# Side-chain swaps in a minibinder against a bacterial ChsH2 OB-fold protein

The binding site on the bacterial ChsH2 C-terminal OB-fold domain-containing protein posed a problem of mixed chemistry. Its strands displayed threonine hydroxyls among leucine and isoleucine side chains, with charged residues and proline-bearing loops nearby. A binder had to cover the nonpolar surface without leaving buried polar groups short of hydrogen-bond partners.

Target sequence: MKMELNIYAYKCKRCGHIHYPYKTICKNCGENDHNEFDIVPLPKKGKLLTYTTLYNPPSDYEVPTLALGIVELEGGHRITGQLNIKNPKIGMNVEGKVEVVRKEAYNKHLGMVFYQA

Starting minibinder, 94 residues: GKRRRRIRDINELIYVQLDPFGGLFVVTIEVPRRLENVVRQILRKVRKKFPEAYIKVLATPPEGGLIFILLIFKSEEVAERAYDAVLNFEVEVN

The two are predicted to dock like this:
Amino acid sequence: MKMELNIYAYKCKRCGHIHYPYKTICKNCGENDHNEFDIVPLPKKGKLLTYTTLYNPPSDYEVPTLALGIVELEGGHRITGQLNIKNPKIGMNVEGKVEVVRKEAYNKHLGMVFYQA
Amino acid sequence: GKRRRRIRDINELIYVQLDPFGGLFVVTIEVPRRLENVVRQILRKVRKKFPEAYIKVLATPPEGGLIFILLIFKSEEVAERAYDAVLNFEVEVN
């Protein structure tokens, strides 16, 4: 059985605002005690708000083009992620999976890639 | 008249986040379309301070009224500096 991978974020216990990556101060309410944050998985389901293609992405990527999207996740939080969708449409339901997106020598780099849901 | 504000002080109008995914690091700046003059100010400052940034500007359909500025880096350190710098940019807002 293949274990499902997650990317984790930090939820302010005081106001519920989600941060990724971690910040020492909540940008929504000003909370600055690191013990007042929960570690939660980033939601993986959302709607595609808009998208673009990068041509000649930064040199460490293995592909000539890279599709990116802005996704509004369940709960309203918006993120930028990679897309693996042949015909993306604004408003499309998408679901992310954590995958190996780049290999560098002996290292594998994980990232979230969105698919049509 | 126009007022000068730091981005961090208008965070409810202009939203900034950093998304590290798979060896890339994306600083995303979300600007309501009615503040598109701020987009030009941000881009000018970014191009001066971070000439290495791979930059994309996107918009939702006009009905939604959002503009996204993506600053794309391969270095986490540079992306974090860019994130912090953007929050400290001073822009004129009408």

All structures and binding outcomes described here were computed, and none was measured. Each design introduced swaps into the parent sequence, meaning the best binder up to that point, and was compared with it. Swaps were carried forward only where stated.

## 1. Gln17Tyr and Asp19Phe

With Gln17Tyr and Asp19Phe, binding was predicted to be severely compromised. In the parent's second strand, Gln17 had hydrogen-bonded to the backbone of target Arg78, while Asp19 lay against target Ile79 and bonded to the Thr80 backbone. The variant had no reliable pose. Bulky rings may have disrupted these polar contacts, but the two effects could not be separated.

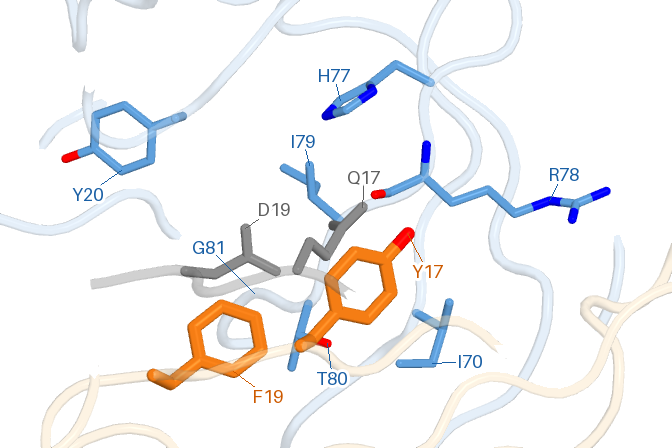
Gln17Tyr and Asp19Phe overlaid on the parent pose, with old side chains in gray, new ones in orange and target residues, including Arg78, Ile79 and Thr80, in blue. Here and below, any dashes link polar atoms that lie close in one sampled model; the text counts only contacts that most of the models share.

## 2. Leu58Tyr

The Leu58Tyr variant's predicted affinity sank below that of the parent sequence. Leu58, in the binder's fourth strand, had rested on target Thr50, Tyr51 and Thr52, and no dependable complex emerged with tyrosine. A rigid phenol may have fitted this patch less well than branched leucine.

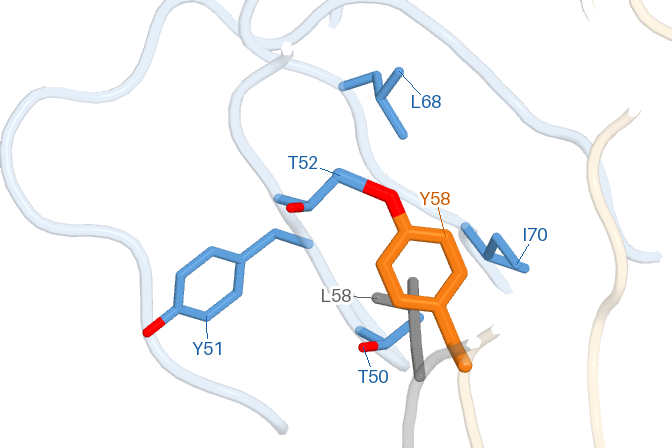
Leu58Tyr beside target Thr50, Tyr51 and Thr52.

## 3. Asp19Asn and Gly64Asp

The binder with Asp19Asn and Gly64Asp was expected to bind more avidly than the parent sequence, and it became the new parent. Asn19 only grazed target Ile79 and Thr80, where aspartate had packed and hydrogen-bonded. Asp64 brushed target Lys47 from a loop position that had lacked a steady partner, and binder Tyr15 lost its packing against target Lys27.

These contacts did not explain the gain. Removing a charge near the target backbone or placing one near a lysine could have helped, but neither swap was tested alone.

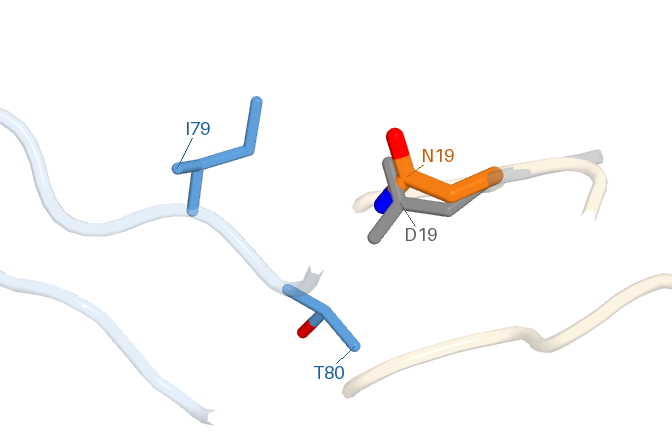
Asp19Asn beside target Ile79 and Thr80, with the previous binder overlaid on the new pose.

## 4. Gln17Met and Glu52Val

The combination of Gln17Met and Glu52Val roughly matched the parent sequence in predicted binding. Methionine gave up the hydrogen bond to the target Arg78 backbone and only skimmed His77 and Arg78. In a binder loop, Val52 lost glutamate's faint contact with target Tyr61, while binder Tyr54 gained a hydrogen bond to the target Asn56 backbone. The Gln17 bond thus appeared dispensable or replaceable.

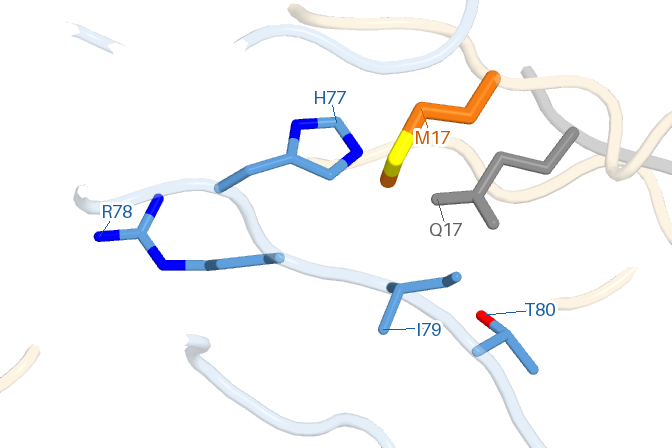
Gln17Met near target His77 and Arg78.

## 5. Thr28His and Lys74His

Thr28His and Lys74His together had an essentially neutral influence on modelled binding. His28, in the binder's third strand, preserved threonine's hydrogen bond to target Thr80 and added packing against Ile79. Loop residue 74 shifted from target Tyr61 to Pro58. Binder Gln17, Lys56 and Leu58 also gained contacts, so a longer contact list did not by itself mean a better design.

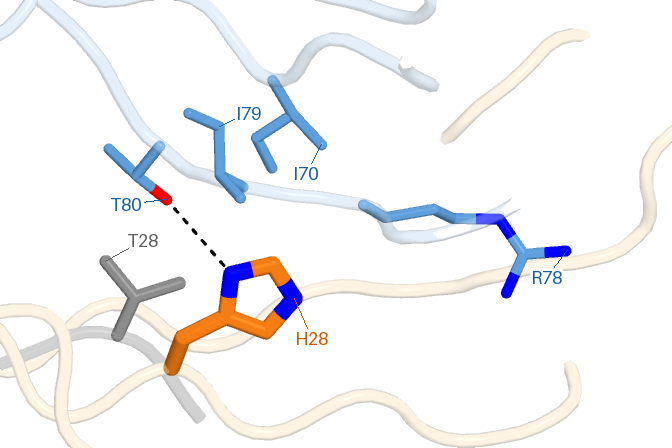
Thr28His near target Ile79 and Thr80.

## 6. Phe25Asp and Glu52Trp

When Phe25Asp and Glu52Trp were introduced, predicted binding was greatly impaired. Phe25, in the binder's third strand, had lain against target Arg102, whereas Glu52 had scarcely reached target Tyr61. The variant could not be placed with confidence. Aromatic rings pair well with arginine's flat, charged group, so loss of the ring was a plausible cause, although tryptophan may have contributed.

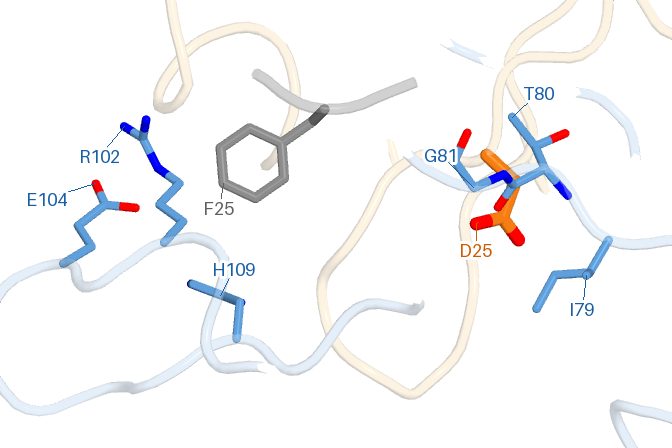
Phe25Asp overlaid on the parent pose, with target Arg102, Glu104 and His109.

## 7. Phe25Gln and Leu66Asp

The computed affinity of the Phe25Gln and Leu66Asp variant fell far below that of the parent sequence. The swaps removed the ring beside target Arg102 and a fifth-strand leucine that had leaned on target Arg78, and no trustworthy pose remained. Aspartate could in principle have paired with arginine, but any such attraction apparently failed to offset the lost nonpolar packing.

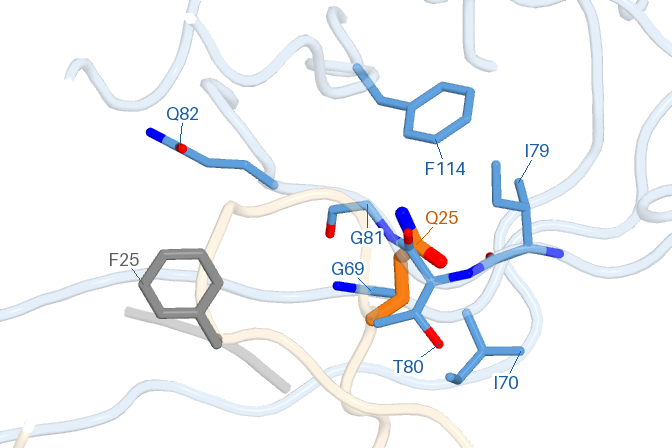
Phe25Gln overlaid on the parent pose, with target Ile79, Thr80, Gly81 and Gln82.

## 8. Thr28Lys and Leu58Tyr

The binder with Thr28Lys and Leu58Tyr was expected to bind far less avidly than the parent sequence. Thr28 had hydrogen-bonded to target Thr80, and Leu58 had covered target Thr50 and Thr52. The new contacts could not be assigned. Leu58Tyr had already been unfavorable alone in the earlier parent, and a long, charged lysine may have added to the cost.

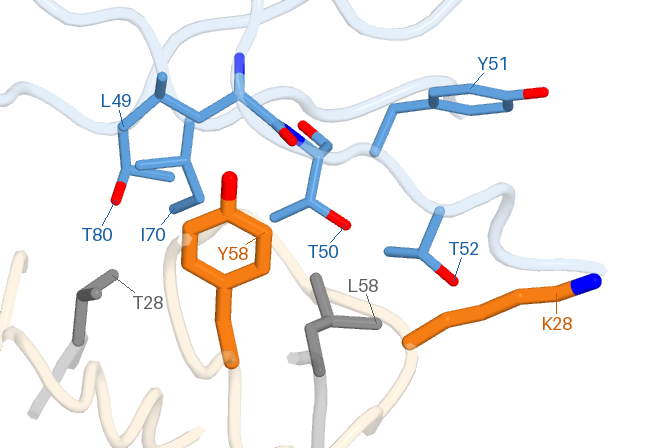
Thr28Lys and Leu58Tyr overlaid on the parent pose, with target Thr50, Thr52 and Thr80.

## 9. Phe25Asn

The single swap Phe25Asn underperformed the parent sequence by a wide margin in predicted binding. A small amide replaced the ring that had met target Arg102, and the binder no longer adopted a well-defined pose. This design isolated position 25 and supported the inference that its large nonpolar face helped to hold the interface together.

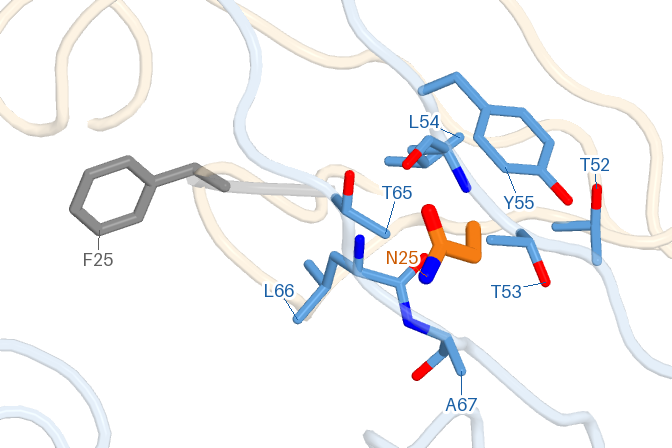
Phe25Asn overlaid on the parent pose, with target Thr52, Leu54 and Leu66.

## 10. Lys56Tyr

Lys56Tyr, in the binder's fourth strand, strongly disfavored modelled binding. Both lysine and tyrosine packed against target Leu54, and the only loss elsewhere was the packing of binder Glu30 against target Arg78. The contacts did not account for so large a drop, although lysine's flexibility or charge may have mattered.

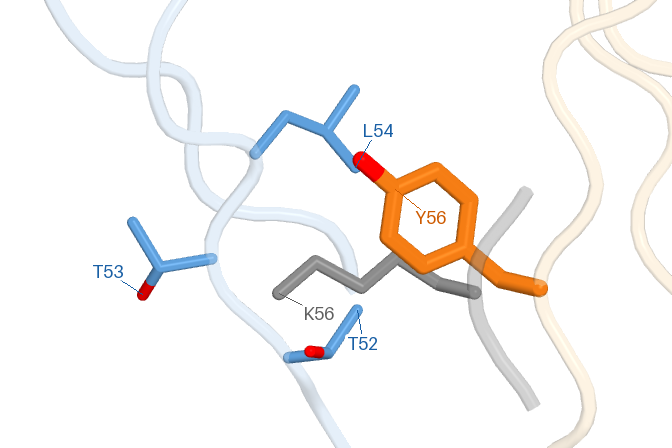
Lys56Tyr beside target Thr52, Thr53 and Leu54.

## 11. Tyr54Gln and Leu70Lys

With Tyr54Gln and Leu70Lys, binding was predicted to be much weaker. Binder Tyr54, in the fourth strand, had rested on target Leu54, and binder Leu70, in the fifth, had lightly contacted target Leu68 and Ile70. No credible pose was obtained. Both swaps put polar groups opposite aliphatic surface, which offered little compensation for shedding water, and either could have been responsible.

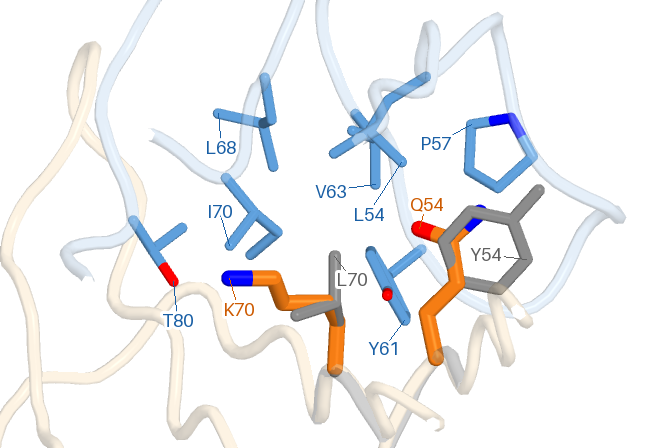
Tyr54Gln and Leu70Lys overlaid on the parent pose, with target Leu54, Leu68 and Ile70.

## 12. Asp64Ile

The Asp64Ile variant's predicted affinity stayed about level with that of the parent sequence. The binder loop traded a glancing contact with target Lys47 for packing against Leu49, while binder Tyr15 and Thr60 gained contacts with target Lys27 and Thr50, respectively. Tolerance of such different side chains suggested that position 64 did not require a negative charge.

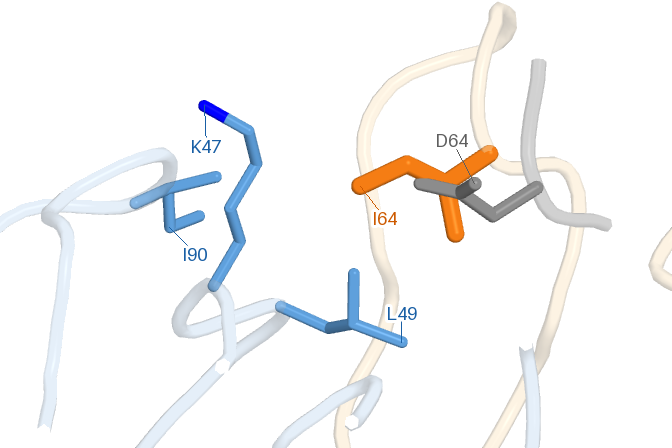
Asp64Ile near target Lys47, Leu49 and Ile90.

## 13. Lys56Glu and Leu70Phe

The binder with Lys56Glu and Leu70Phe was expected to bind much less avidly than the parent sequence. One swap reversed the charge of a residue lying against target Leu54, and the other enlarged a residue just within reach of target Leu68 and Ile70. The resulting pose was uncertain. The outcome fitted a preference for lysine at position 56, but crowding by phenylalanine could not be excluded.

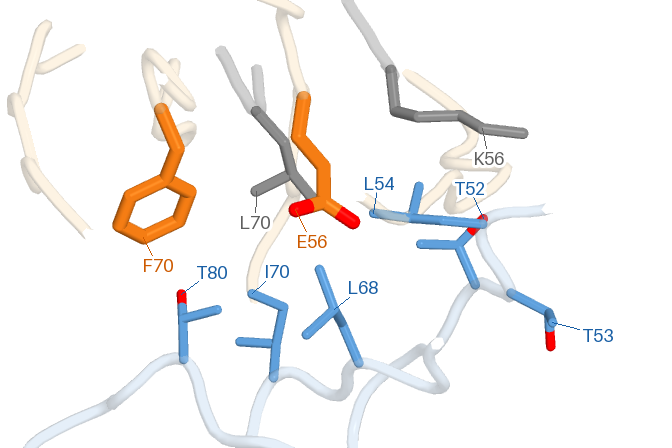
Lys56Glu and Leu70Phe overlaid on the parent pose, with target Leu54, Leu68 and Ile70.

## 14. Pro20Lys and Glu52Asp

The pair Pro20Lys and Glu52Asp stood about even with the parent sequence in computed binding. Pro20, in the second strand, had no persistent contact in this parent, and lysine only brushed target Val101, His109, Leu110 and Gly111. Asp52 lost the marginal contact with target Tyr61, and binder Tyr15 regained target Lys27. Both swapped positions seemed too loosely engaged to matter much here.

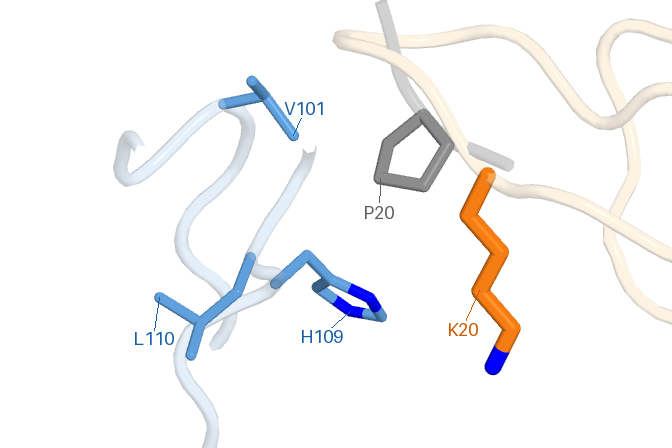
Pro20Lys near target Val101, His109 and Leu110.

## 15. Phe25Glu

Phe25Glu heavily disfavored predicted binding relative to the parent sequence. Glutamate might have replaced the ring's packing against target Arg102 with a salt bridge, yet no reliable complex formed. Together with Phe25Asn, this suggested that an opposite charge could not substitute for nonpolar bulk, whether that bulk served the interface or the binder's own fold.

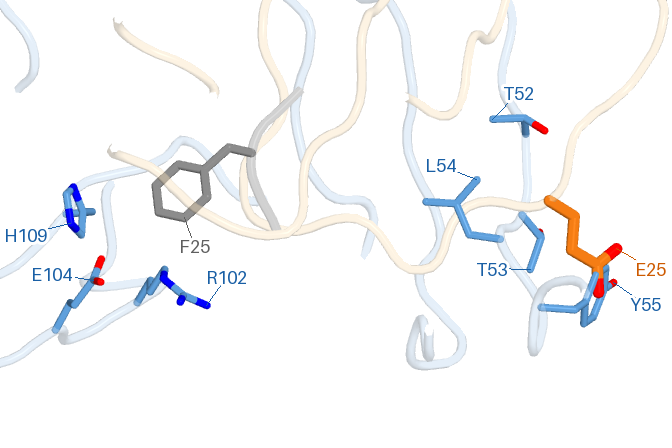
Phe25Glu overlaid on the parent pose, with target Leu54, Arg102, Glu104 and His109.

## 16. Phe25Ser and Leu58Phe

When Phe25Ser and Leu58Phe were made, modelled binding deteriorated sharply. The swaps altered the binder residues facing target Arg102 and target Thr50 and Thr52, and left the pose unresolved. Given the other polar replacements of Phe25, serine could have sufficed for the loss, so little could be concluded about Phe58.

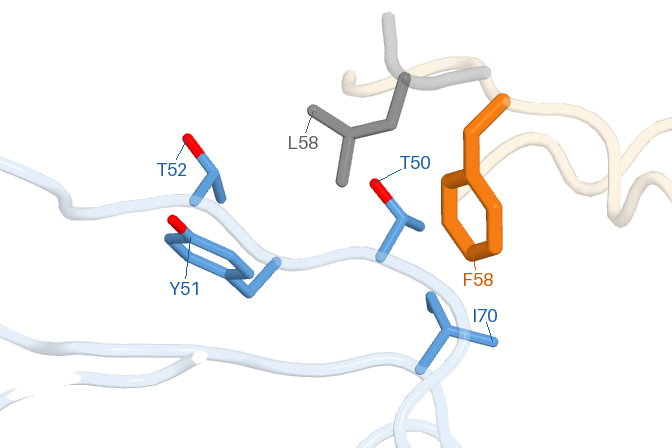
Leu58Phe overlaid on the parent pose, with target Thr50, Tyr51 and Thr52.

## 17. Phe21Val

The Phe21Val variant's predicted affinity rose far above that of the parent sequence, and the swap was carried forward. In the binder's second strand, valine kept phenylalanine's packing against target Leu68, Gly81 and Gln82 and added Thr80. Binder Gln17 gained a hydrogen bond to the target Thr80 backbone, binder Pro20 settled against target Leu110, and the backbones of binder Gly23 and target Val101 became hydrogen-bonded.

Valine is compact and favors strand geometry. It probably let the binder sit closer to this glycine-containing stretch of the target, bringing neighboring groups within bonding range.

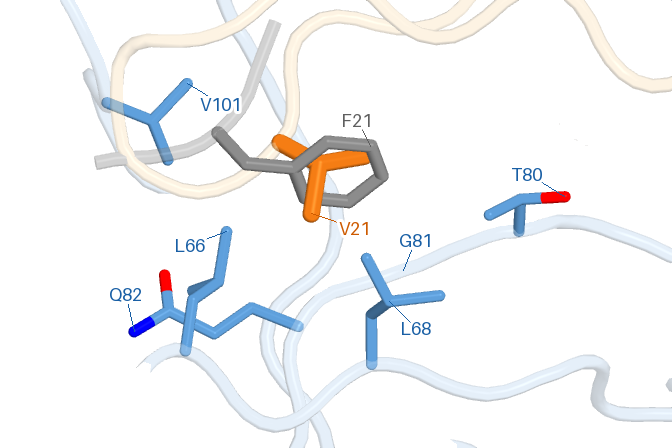
Phe21Val among target Leu68, Thr80, Gly81, Gln82 and Val101.

## 18. Tyr54Ile

The binder with Tyr54Ile was expected to bind about as avidly as the new parent sequence. Tyrosine had spanned target Leu54, Pro57 and Pro58, whereas isoleucine reached only Pro58. Binder Lys56 and Thr60 gained packing against target Thr52 and Leu49, respectively, which may have compensated. A smaller nonpolar side chain therefore appeared adequate.

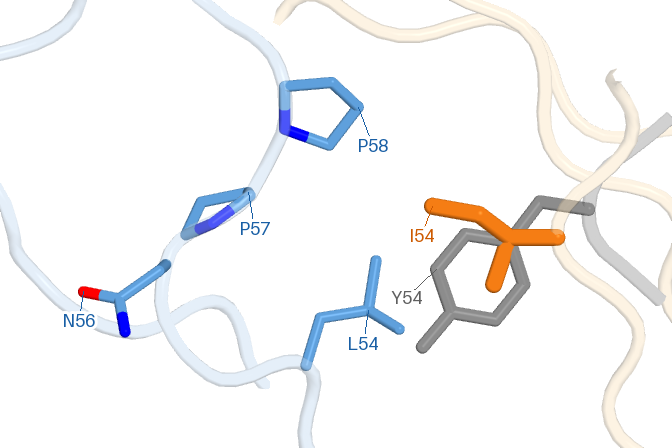
Tyr54Ile near target Leu54, Pro57 and Pro58.

## 19. Leu58Trp and Tyr83Val

Leu58Trp combined with Tyr83Val approximately matched the parent sequence in predicted binding. Trp58 retained target Thr50 and Thr52, exchanged Tyr51 for Ile70 and hydrogen-bonded to Thr50. Val83, in the binder's second helix, lost tyrosine's contact with target Pro21. Binder Ala59 also lost its backbone hydrogen bond to target Thr50, and binder Pro61 left target Ile90.

Gains and losses may have cancelled. Because tryptophan was accommodated, albeit in a different parent, size alone was unlikely to explain the Leu58Tyr result.

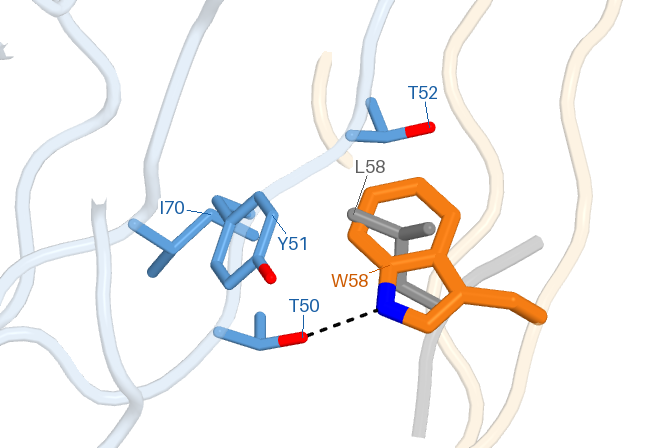
Leu58Trp beside target Thr50, Thr52 and Ile70.

## The best design and the target's predicted preferences

Design 17 ranked best overall. It carried Asp19Asn, Phe21Val and Gly64Asp, had a confidently modelled interface and was predicted to bind far better than the starting sequence.

Final sequence: GKRRRRIRDINELIYVQLNPVGGLFVVTIEVPRRLENVVRQILRKVRKKFPEAYIKVLATPPEDGLIFILLIFKSEEVAERAYDAVLNFEVEVN

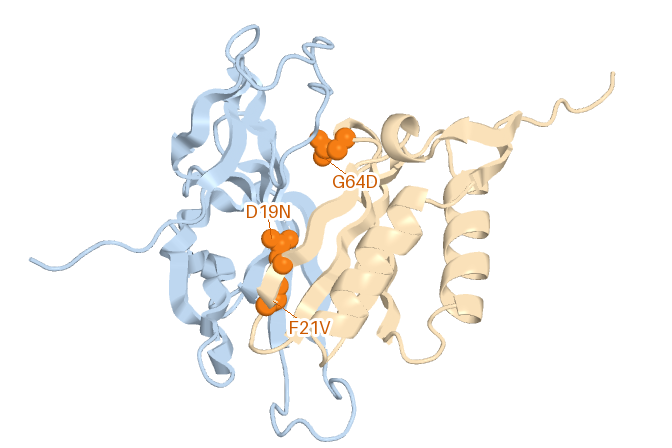
The final complex, with the target in pale blue, the binder in pale orange and the Asp19Asn, Phe21Val and Gly64Asp side chains as orange spheres.

The predictions most clearly favored a compact valine at binder position 21, against target Leu68 and Thr80 to Gln82, a phenylalanine at 25, against target Arg102 and His109, and a lysine at 56, against target Leu54. Leucine suited binder position 58, over target Thr50 to Thr52, although tryptophan was tolerated in one pairing. Tyrosine or isoleucine served at binder position 54, and threonine or histidine at 28 supplied a hydrogen bond to target Thr80. Asn19 and Asp64 were favored as a pair. Salt bridges from binder Glu30 to target Arg78 and from binder Lys74 to target Asp60 were also present, but their contributions were not isolated.

Binder positions 17, 20, 52 and 64 each accepted some change with little predicted effect. The predictions argued against polar or acidic residues at 25, tyrosine at 56 or 58, and phenylalanine at 21. Less certainly, because the evidence came from paired swaps, they also discouraged aromatic rings at 17 and 19 and charges in place of binder Leu66 or Leu70.